Reshaping a nanobody against a CopC domain

The starting design is a 113-residue nanobody, modelled against a patch of strands and neighbouring loops on its target, a CopC domain-containing protein from Caulobacterales. All three of its binding loops, the CDRs, make contact, as does part of its framework. None of these binders has been made or tested, so structures and binding effects alike are predictions.

The target sequence: MPIKIKTQRTGRAVLMSVGLLCASFAMAQAHTMERAVSIASNAVLQTAPETFTVSYVHPARFGSVQLRTATGETVPIRYQPPANATTTFTIPLPKLAPDSYRLTWRVIAEDGHVMTGNVTFTIARR

The starting nanobody: DVQLQASGGGSVQAGGSLRLSCVASQNIVSTSVMGWYRQVPGSQRERVALIYDEIIDYAGSVEGRFTISRDNAKNSIYLQMNNLKPEDSAVYYCRATKGDFYWGQGTQVTVSS

Residues are numbered sequentially along each chain, with no antibody scheme. In CDR3, F101 nestles among the target's A70, S100, Y101, R102 and T120. Next door, D100 forms a salt bridge with target R102, while the binder's R95, T97 and G99 add contacts nearby. CDR2 stretches across target V44, Q46, D99, A124 and R125, and CDR1 touches target T122 through V33. From the framework, Y37, R45 and W103 gather around target T71, and R47 reaches target P98.

Each variant is built on the best design so far, called the baseline, and compared with it.

How would L50N+Y52W+D100E change the interaction with the target? It is predicted to weaken it. In the baseline, the binder's L50 rests against target D99, Y52 against target V44, and D100 pairs with target R102. The replacements make the first polar, the second bulkier and the third longer. The variant cannot be placed reliably on the target, so there are no new contacts to show which change matters. The starting design stays.

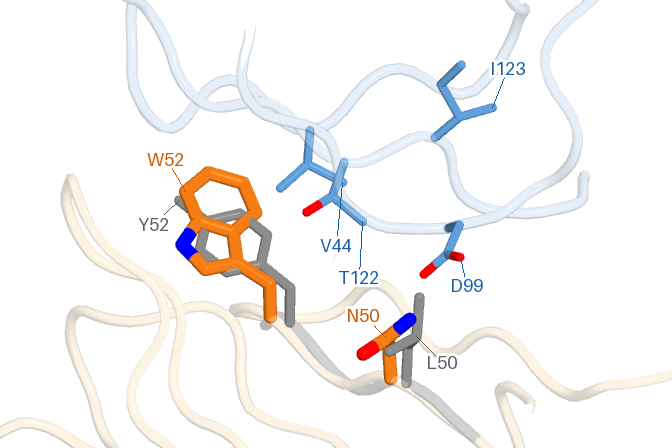
L50N and Y52W near target V44, D99, T122 and I123, with old side chains in gray, new ones in orange and target residues in blue. Dashes in these pictures mark polar contacts in a single prediction; only those that persist from model to model count as bonds in the text.

Which better describes L50I+Y52F+I55V, a stronger binder than the baseline or a weaker one? A weaker one, by prediction. These are mild replacements: a branch moves at binder position 50, a hydroxyl goes at 52, and the side chain touching target Q46 shrinks at 55. Even so, no dependable pose emerges. The exact shape of CDR2 may matter, but that is an inference, and the baseline is kept.

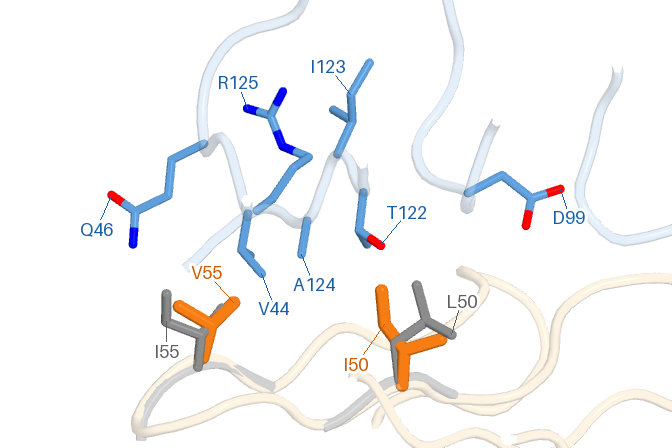
L50I and I55V, with the variant laid onto the earlier design's pose, near target V44, Q46, D99 and A124.

Gain, loss or no change from K98Y? A large predicted gain. Neither the lysine nor the tyrosine at this CDR3 position holds a steady contact with the target, and the only addition elsewhere is binder R47 settling against target D99. That hardly explains so large an effect. Tyrosine might favor a useful loop shape, or losing a positive charge might help a loop that lies near target R102. K98Y joins the baseline.

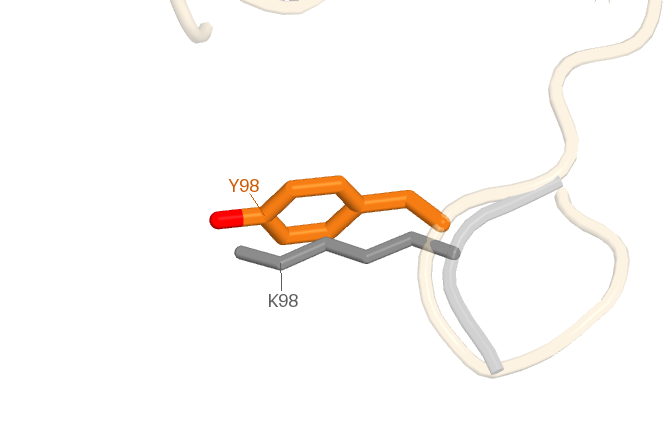
K98Y, with no target residue close enough to be drawn.

What would Y52S+I55M+R95T do to the interaction? It likely wouldn't change the predicted binding. The small S52 only grazes target V44, but M55 now spans V44 as well as A124, the target residue I55 touches in the current baseline. Binder E54 also meets V44. In CDR3, T95 gives up the arginine's contact with target A70 and its hydrogen bond to target S100.

Elsewhere, binder T97 picks up target S100 and Y98 picks up target N42, while R47 and L50 come away from target D99. The gains and losses seem to cancel, and the replacements are not carried forward.

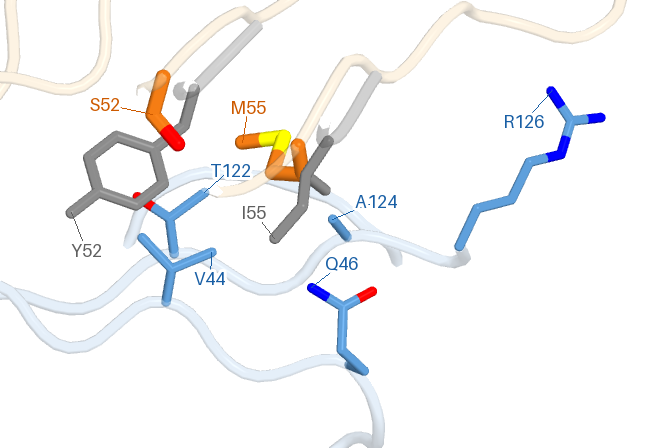
I55M and Y52S beside target V44, Q46, T122, A124 and R126.

Is Y52N+I55E+I56Y a stronger binder than the baseline, or a weaker one? It is computed to be weaker. Within CDR2, N52 keeps little of the tyrosine's contact with target V44, although E55 leans on that valine and hydrogen-bonds to target Q46. The backbone of binder I56 has a hydrogen bond to the backbone of target R126, whereas Y56 merely brushes R125 and R126. Side chains can influence where a backbone lies, so the ring may be disturbing that pairing. The baseline stands.

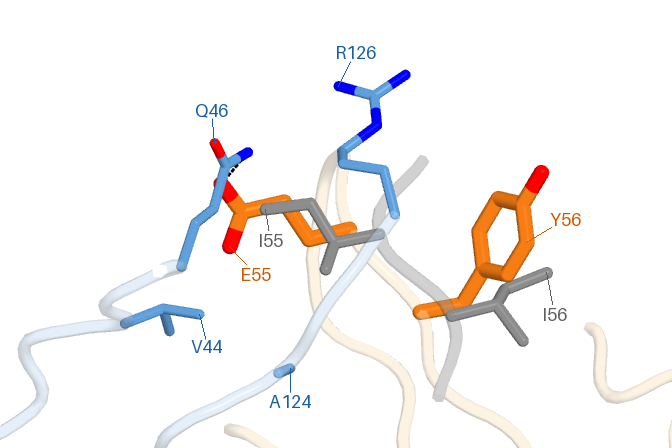
I55E and I56Y beside target V44, Q46, A124 and R126.

Does Y52P+I55H+D100N bring a gain, a loss or no change? A large predicted loss, with no trustworthy pose to inspect. In the baseline these binder positions meet target V44, A124 and R102, respectively. Proline constrains the CDR2 backbone, histidine puts a polar ring in place of a greasy side chain, and asparagine lacks the charge that a salt bridge needs. Any of these could contribute, and none is kept.

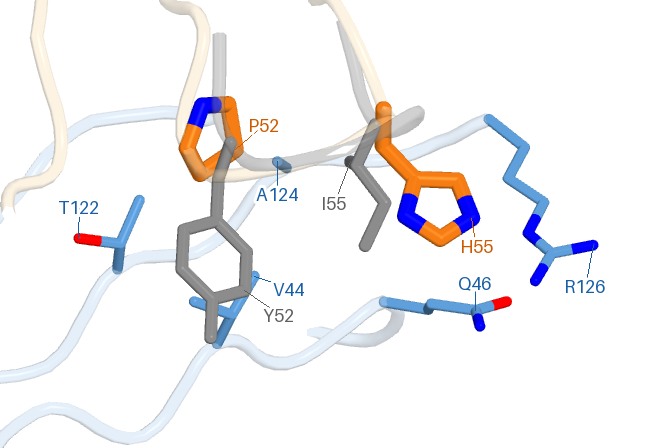
I55H and Y52P with target V44, Q46, T122, A124 and R126.

How would Y52R+I56Q+D57N affect binding? It is expected to weaken it. Binder R52 stays against target V44 and adds a hydrogen bond to the backbone of target N42. However, Q56 loses the backbone pairing with target R126. N57 also drops the aspartate's hydrogen bond to the target's R125 backbone and only skims P98 and A124, where D57 sits snugly.

Further off, binder Y37 gains contact with target A70, and G99 loses its backbone bond to target R102. A looser hold on the end of the target chain plausibly outweighs the additions, and the baseline is unchanged.

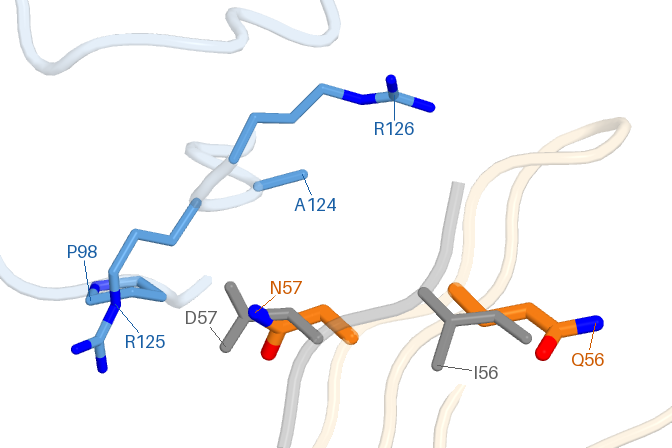
D57N and I56Q beside target P98, A124, R125 and R126.

Stronger or weaker: which describes Y52W+I56V+D100E? Much weaker, in the prediction. The binder gets a larger ring at the position facing target V44, a smaller side chain where its backbone pairs with target R126, and a longer acid opposite target R102. No convincing placement is found. Y52W and D100E also appeared together in the first variant, which casts suspicion on the pair without separating them. This variant is set aside too.

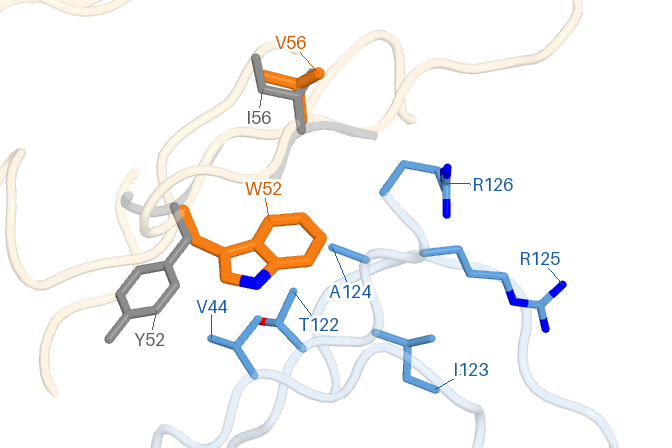
Y52W and I56V, with the variant laid onto the earlier design's pose, near target V44 and T122 through R126.

Gain, loss or no change from D57E+R95W+T97S? A predicted gain. Binder E57 keeps the hydrogen bond to the target's R125 backbone and now lies against R125 instead of P98 and A124. W95 trades the arginine's hydrogen bond to target S100 for a broad ring laid over A70 and S100, small residues that leave room for one. S97 forms a hydrogen bond to target T120, which the threonine only brushes.

Around them, binder R47 gains a hydrogen bond to target S100, and the G99 backbone bonds to target N42 and N118. The binder's V33, Y37 and R45 lose their links to target T122, D99 and T71, respectively. No single replacement can take the credit, and all three enter the baseline alongside K98Y.

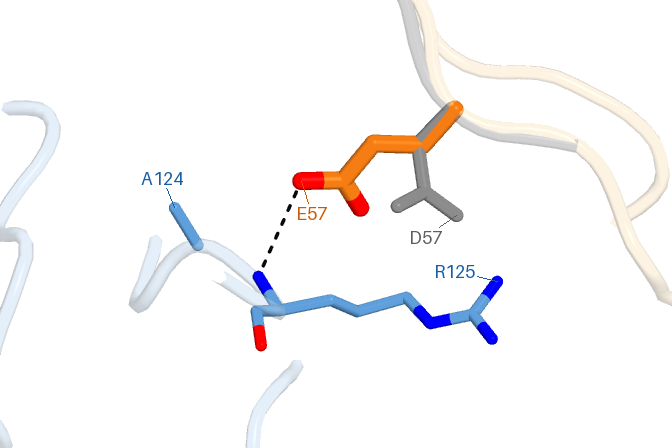
D57E beside target A124 and R125, with the old binder laid onto the new pose.

How would S97T+G99L+D100Q change the interaction? It is predicted to weaken it sharply. This stretch of CDR3 is rich in polar contacts: S97 bonds to target T120, the G99 backbone to target N42 and N118, and D100 pairs with target R102. The variant restores a methyl group at 97, adds bulk at 99 and removes the charge at 100. Losing the salt bridge is a reasonable suspect, but the pose is too uncertain to tell. The baseline holds.

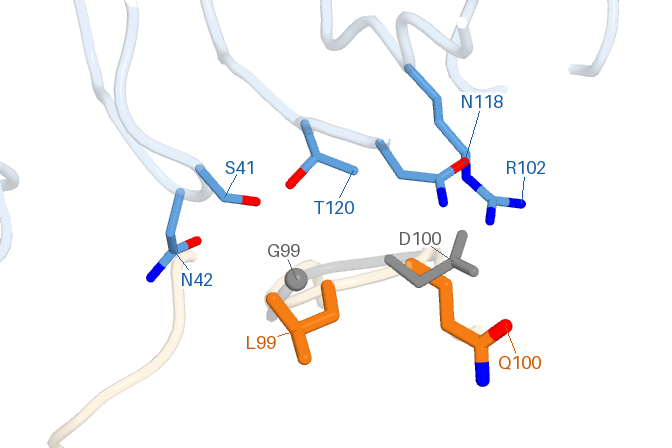
G99L and D100Q among target S41, N42, R102, N118 and T120.

Does F101Y make a stronger binder or a weaker one? A far weaker one, as modelled. The binder's F101 sits in a niche lined by target A70, S100, Y101, R102 and T120. Tyrosine adds only a hydroxyl at the tip of the ring, yet the complex can no longer be predicted with confidence. The likely reading is that the niche offers the hydroxyl too little room or no hydrogen-bond partner. Phenylalanine stays.

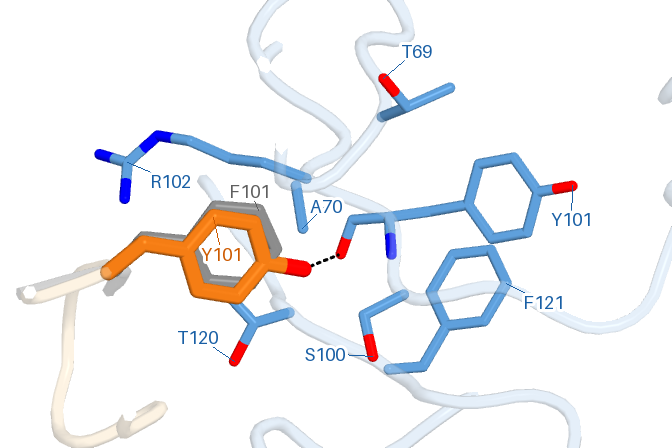
The binder's F101Y among target A70, S100, Y101, R102 and T120.

Is S97N a gain, a loss or no change? A large computed loss. Like the serine, binder N97 hydrogen-bonds to target T120. Binder R47 even gains a bond to the target's I123 backbone, and W103 gains contact with target A70, while the G99 backbone loses its bond to target N118. The larger side chain may nudge CDR3 out of position, though the contacts do not fully explain the size of the drop. Serine is retained.

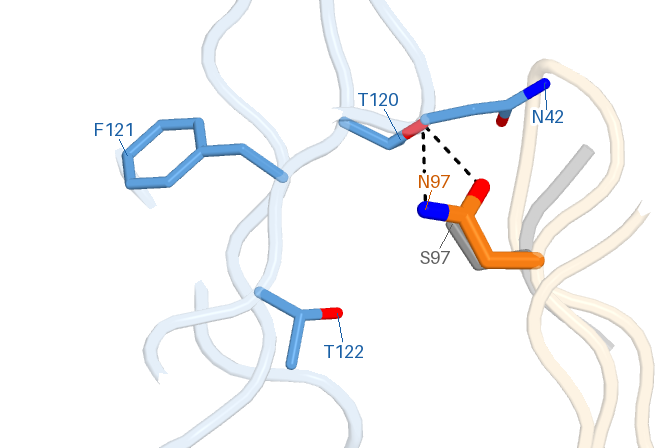
S97N beside target N42, T120, F121 and T122.

What would Y98I do to the interaction? It would greatly weaken the predicted binding. Tyrosine and isoleucine both make only glancing contact with target N42, so the contacts again offer no explanation. Since tyrosine far outperforms both lysine and isoleucine here, removing a positive charge is unlikely to be the whole story. Its ring may support the shape of CDR3, and Y98 remains in the baseline.

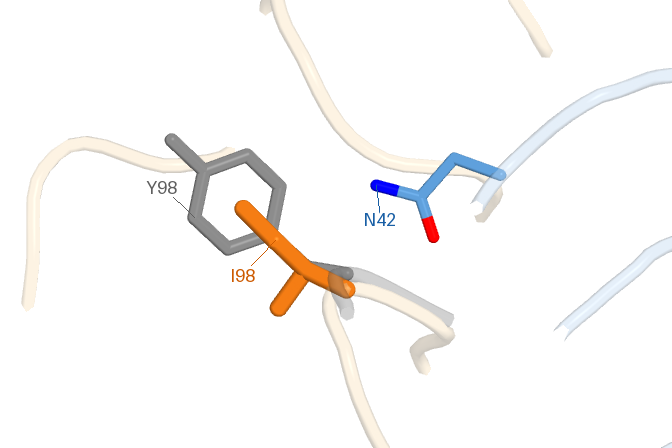
Y98I beside target N42.

Which better describes S32I+I55T+G99D, stronger than the baseline or weaker? Stronger, by prediction. In CDR1, S32 has no lasting target contact, whereas the larger I32 reaches target N42, and the backbone of neighbouring T31 gains a hydrogen bond to the same residue. Binder position 55 now makes no steady contact as either isoleucine or threonine.

In CDR3, the binder's new D99 keeps the backbone bond to target N118 but loses the one to N42, and the Y98 backbone gains a bond to target T120. CDR1 appears to take over N42 from CDR3, although the separate contributions are unknown. All three replacements are carried forward.

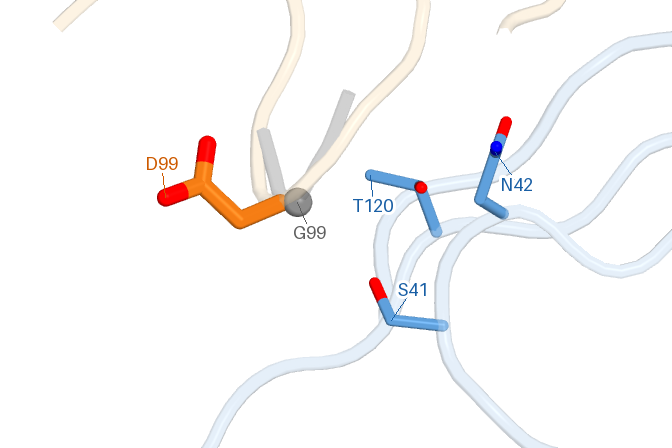
The binder's G99D near target S41, N42 and T120.

Gain, loss or no change from W95I+S97H+F101Y? A large predicted loss, and the variant has no reliable pose. It removes the binder's ring over target A70 and S100, puts a bulkier residue where serine bonds to target T120, and adds the hydroxyl at binder position 101 again. F101Y was very damaging alone and could be sufficient here, so little can be concluded about the other two. The baseline is kept.

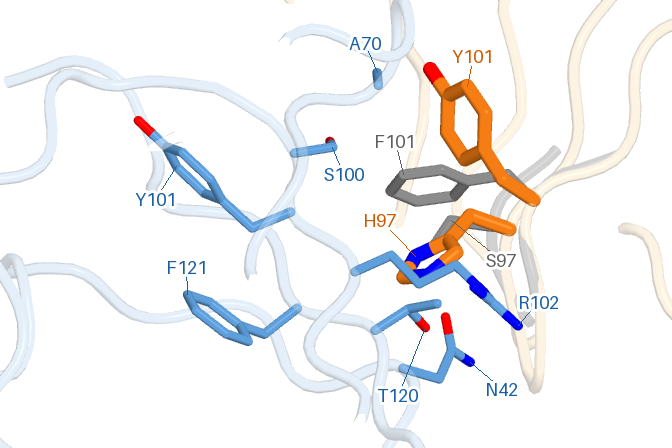
F101Y and S97H, with the variant laid onto the earlier design's pose, near target N42, A70, S100, R102 and T120.

How would L50N+Y52M+W95T change the interaction? It is expected to weaken it greatly. In the baseline, binder L50 only skims target T122, Y52 rests on target V44, and W95 covers target A70 and S100. Giving up both aromatic rings plausibly removes useful packing surface, but without a credible pose the cause stays open. These replacements are dropped.

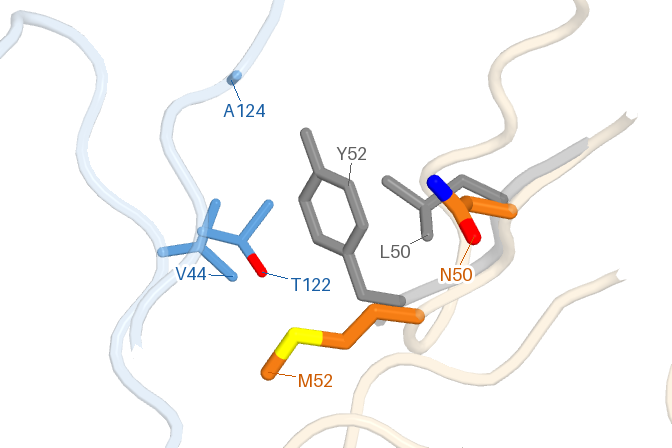
Y52M and L50N, with the variant laid onto the earlier design's pose, near target V44, T122 and A124.

The best design overall carries S32I+I55T+D57E+R95W+T97S+K98Y+G99D. It is predicted to bind far better than the starting nanobody, and its interface is modelled with confidence.

Its sequence: DVQLQASGGGSVQAGGSLRLSCVASQNIVSTIVMGWYRQVPGSQRERVALIYDETIEYAGSVEGRFTISRDNAKNSIYLQMNNLKPEDSAVYYCWASYDDFYWGQGTQVTVSS

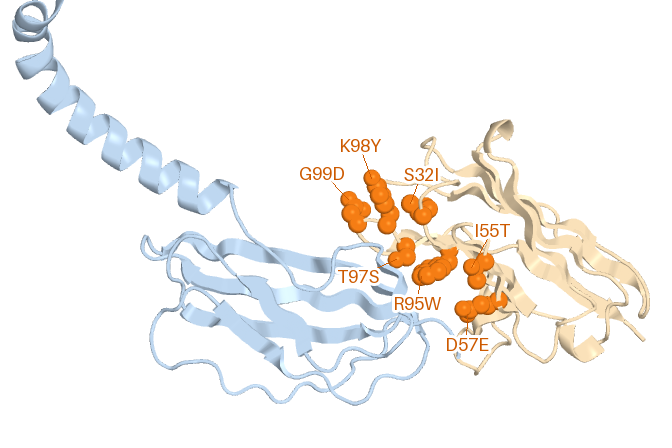
The whole final complex, with the target in pale blue, the binder in pale orange and the side chains that differ from the start as orange spheres.

For this target, the predictions favor an interface centred on CDR3. They prefer phenylalanine at binder position 101, in the niche between target A70, R102 and T120, with aspartate at 100 to pair with R102. A small serine at 97 suits the hydrogen bond to target T120, and tryptophan at 95 covers target A70 and S100, although those two arrived as part of a group. Tyrosine at 98 is strongly favored, even though its final bonds to target S41 and T120 run through its backbone. Position 99 also works through its backbone, reaching target N118 as either glycine or aspartate.

Around that centre, the favored design has binder T31 and a hydrophobic I32 at target N42, and Y52 against target V44. The tyrosine was replaced without a predicted cost only when its neighbours at 54 and 55 both covered that valine. Binder E57 and the Y58 backbone hold target R125. The framework contributes too, with Y37 on target A70 and T71, Q44 bonding to target E73, and R47 forming a salt bridge with target D99.

The clearest things to avoid in the binder are tyrosine at 101, asparagine at 97, and isoleucine or lysine at 98, each isolated by a single replacement. With less certainty, because the replacements came in groups, the predictions also argue against altering D100 or loosening the hold of CDR2 on the end of the target chain.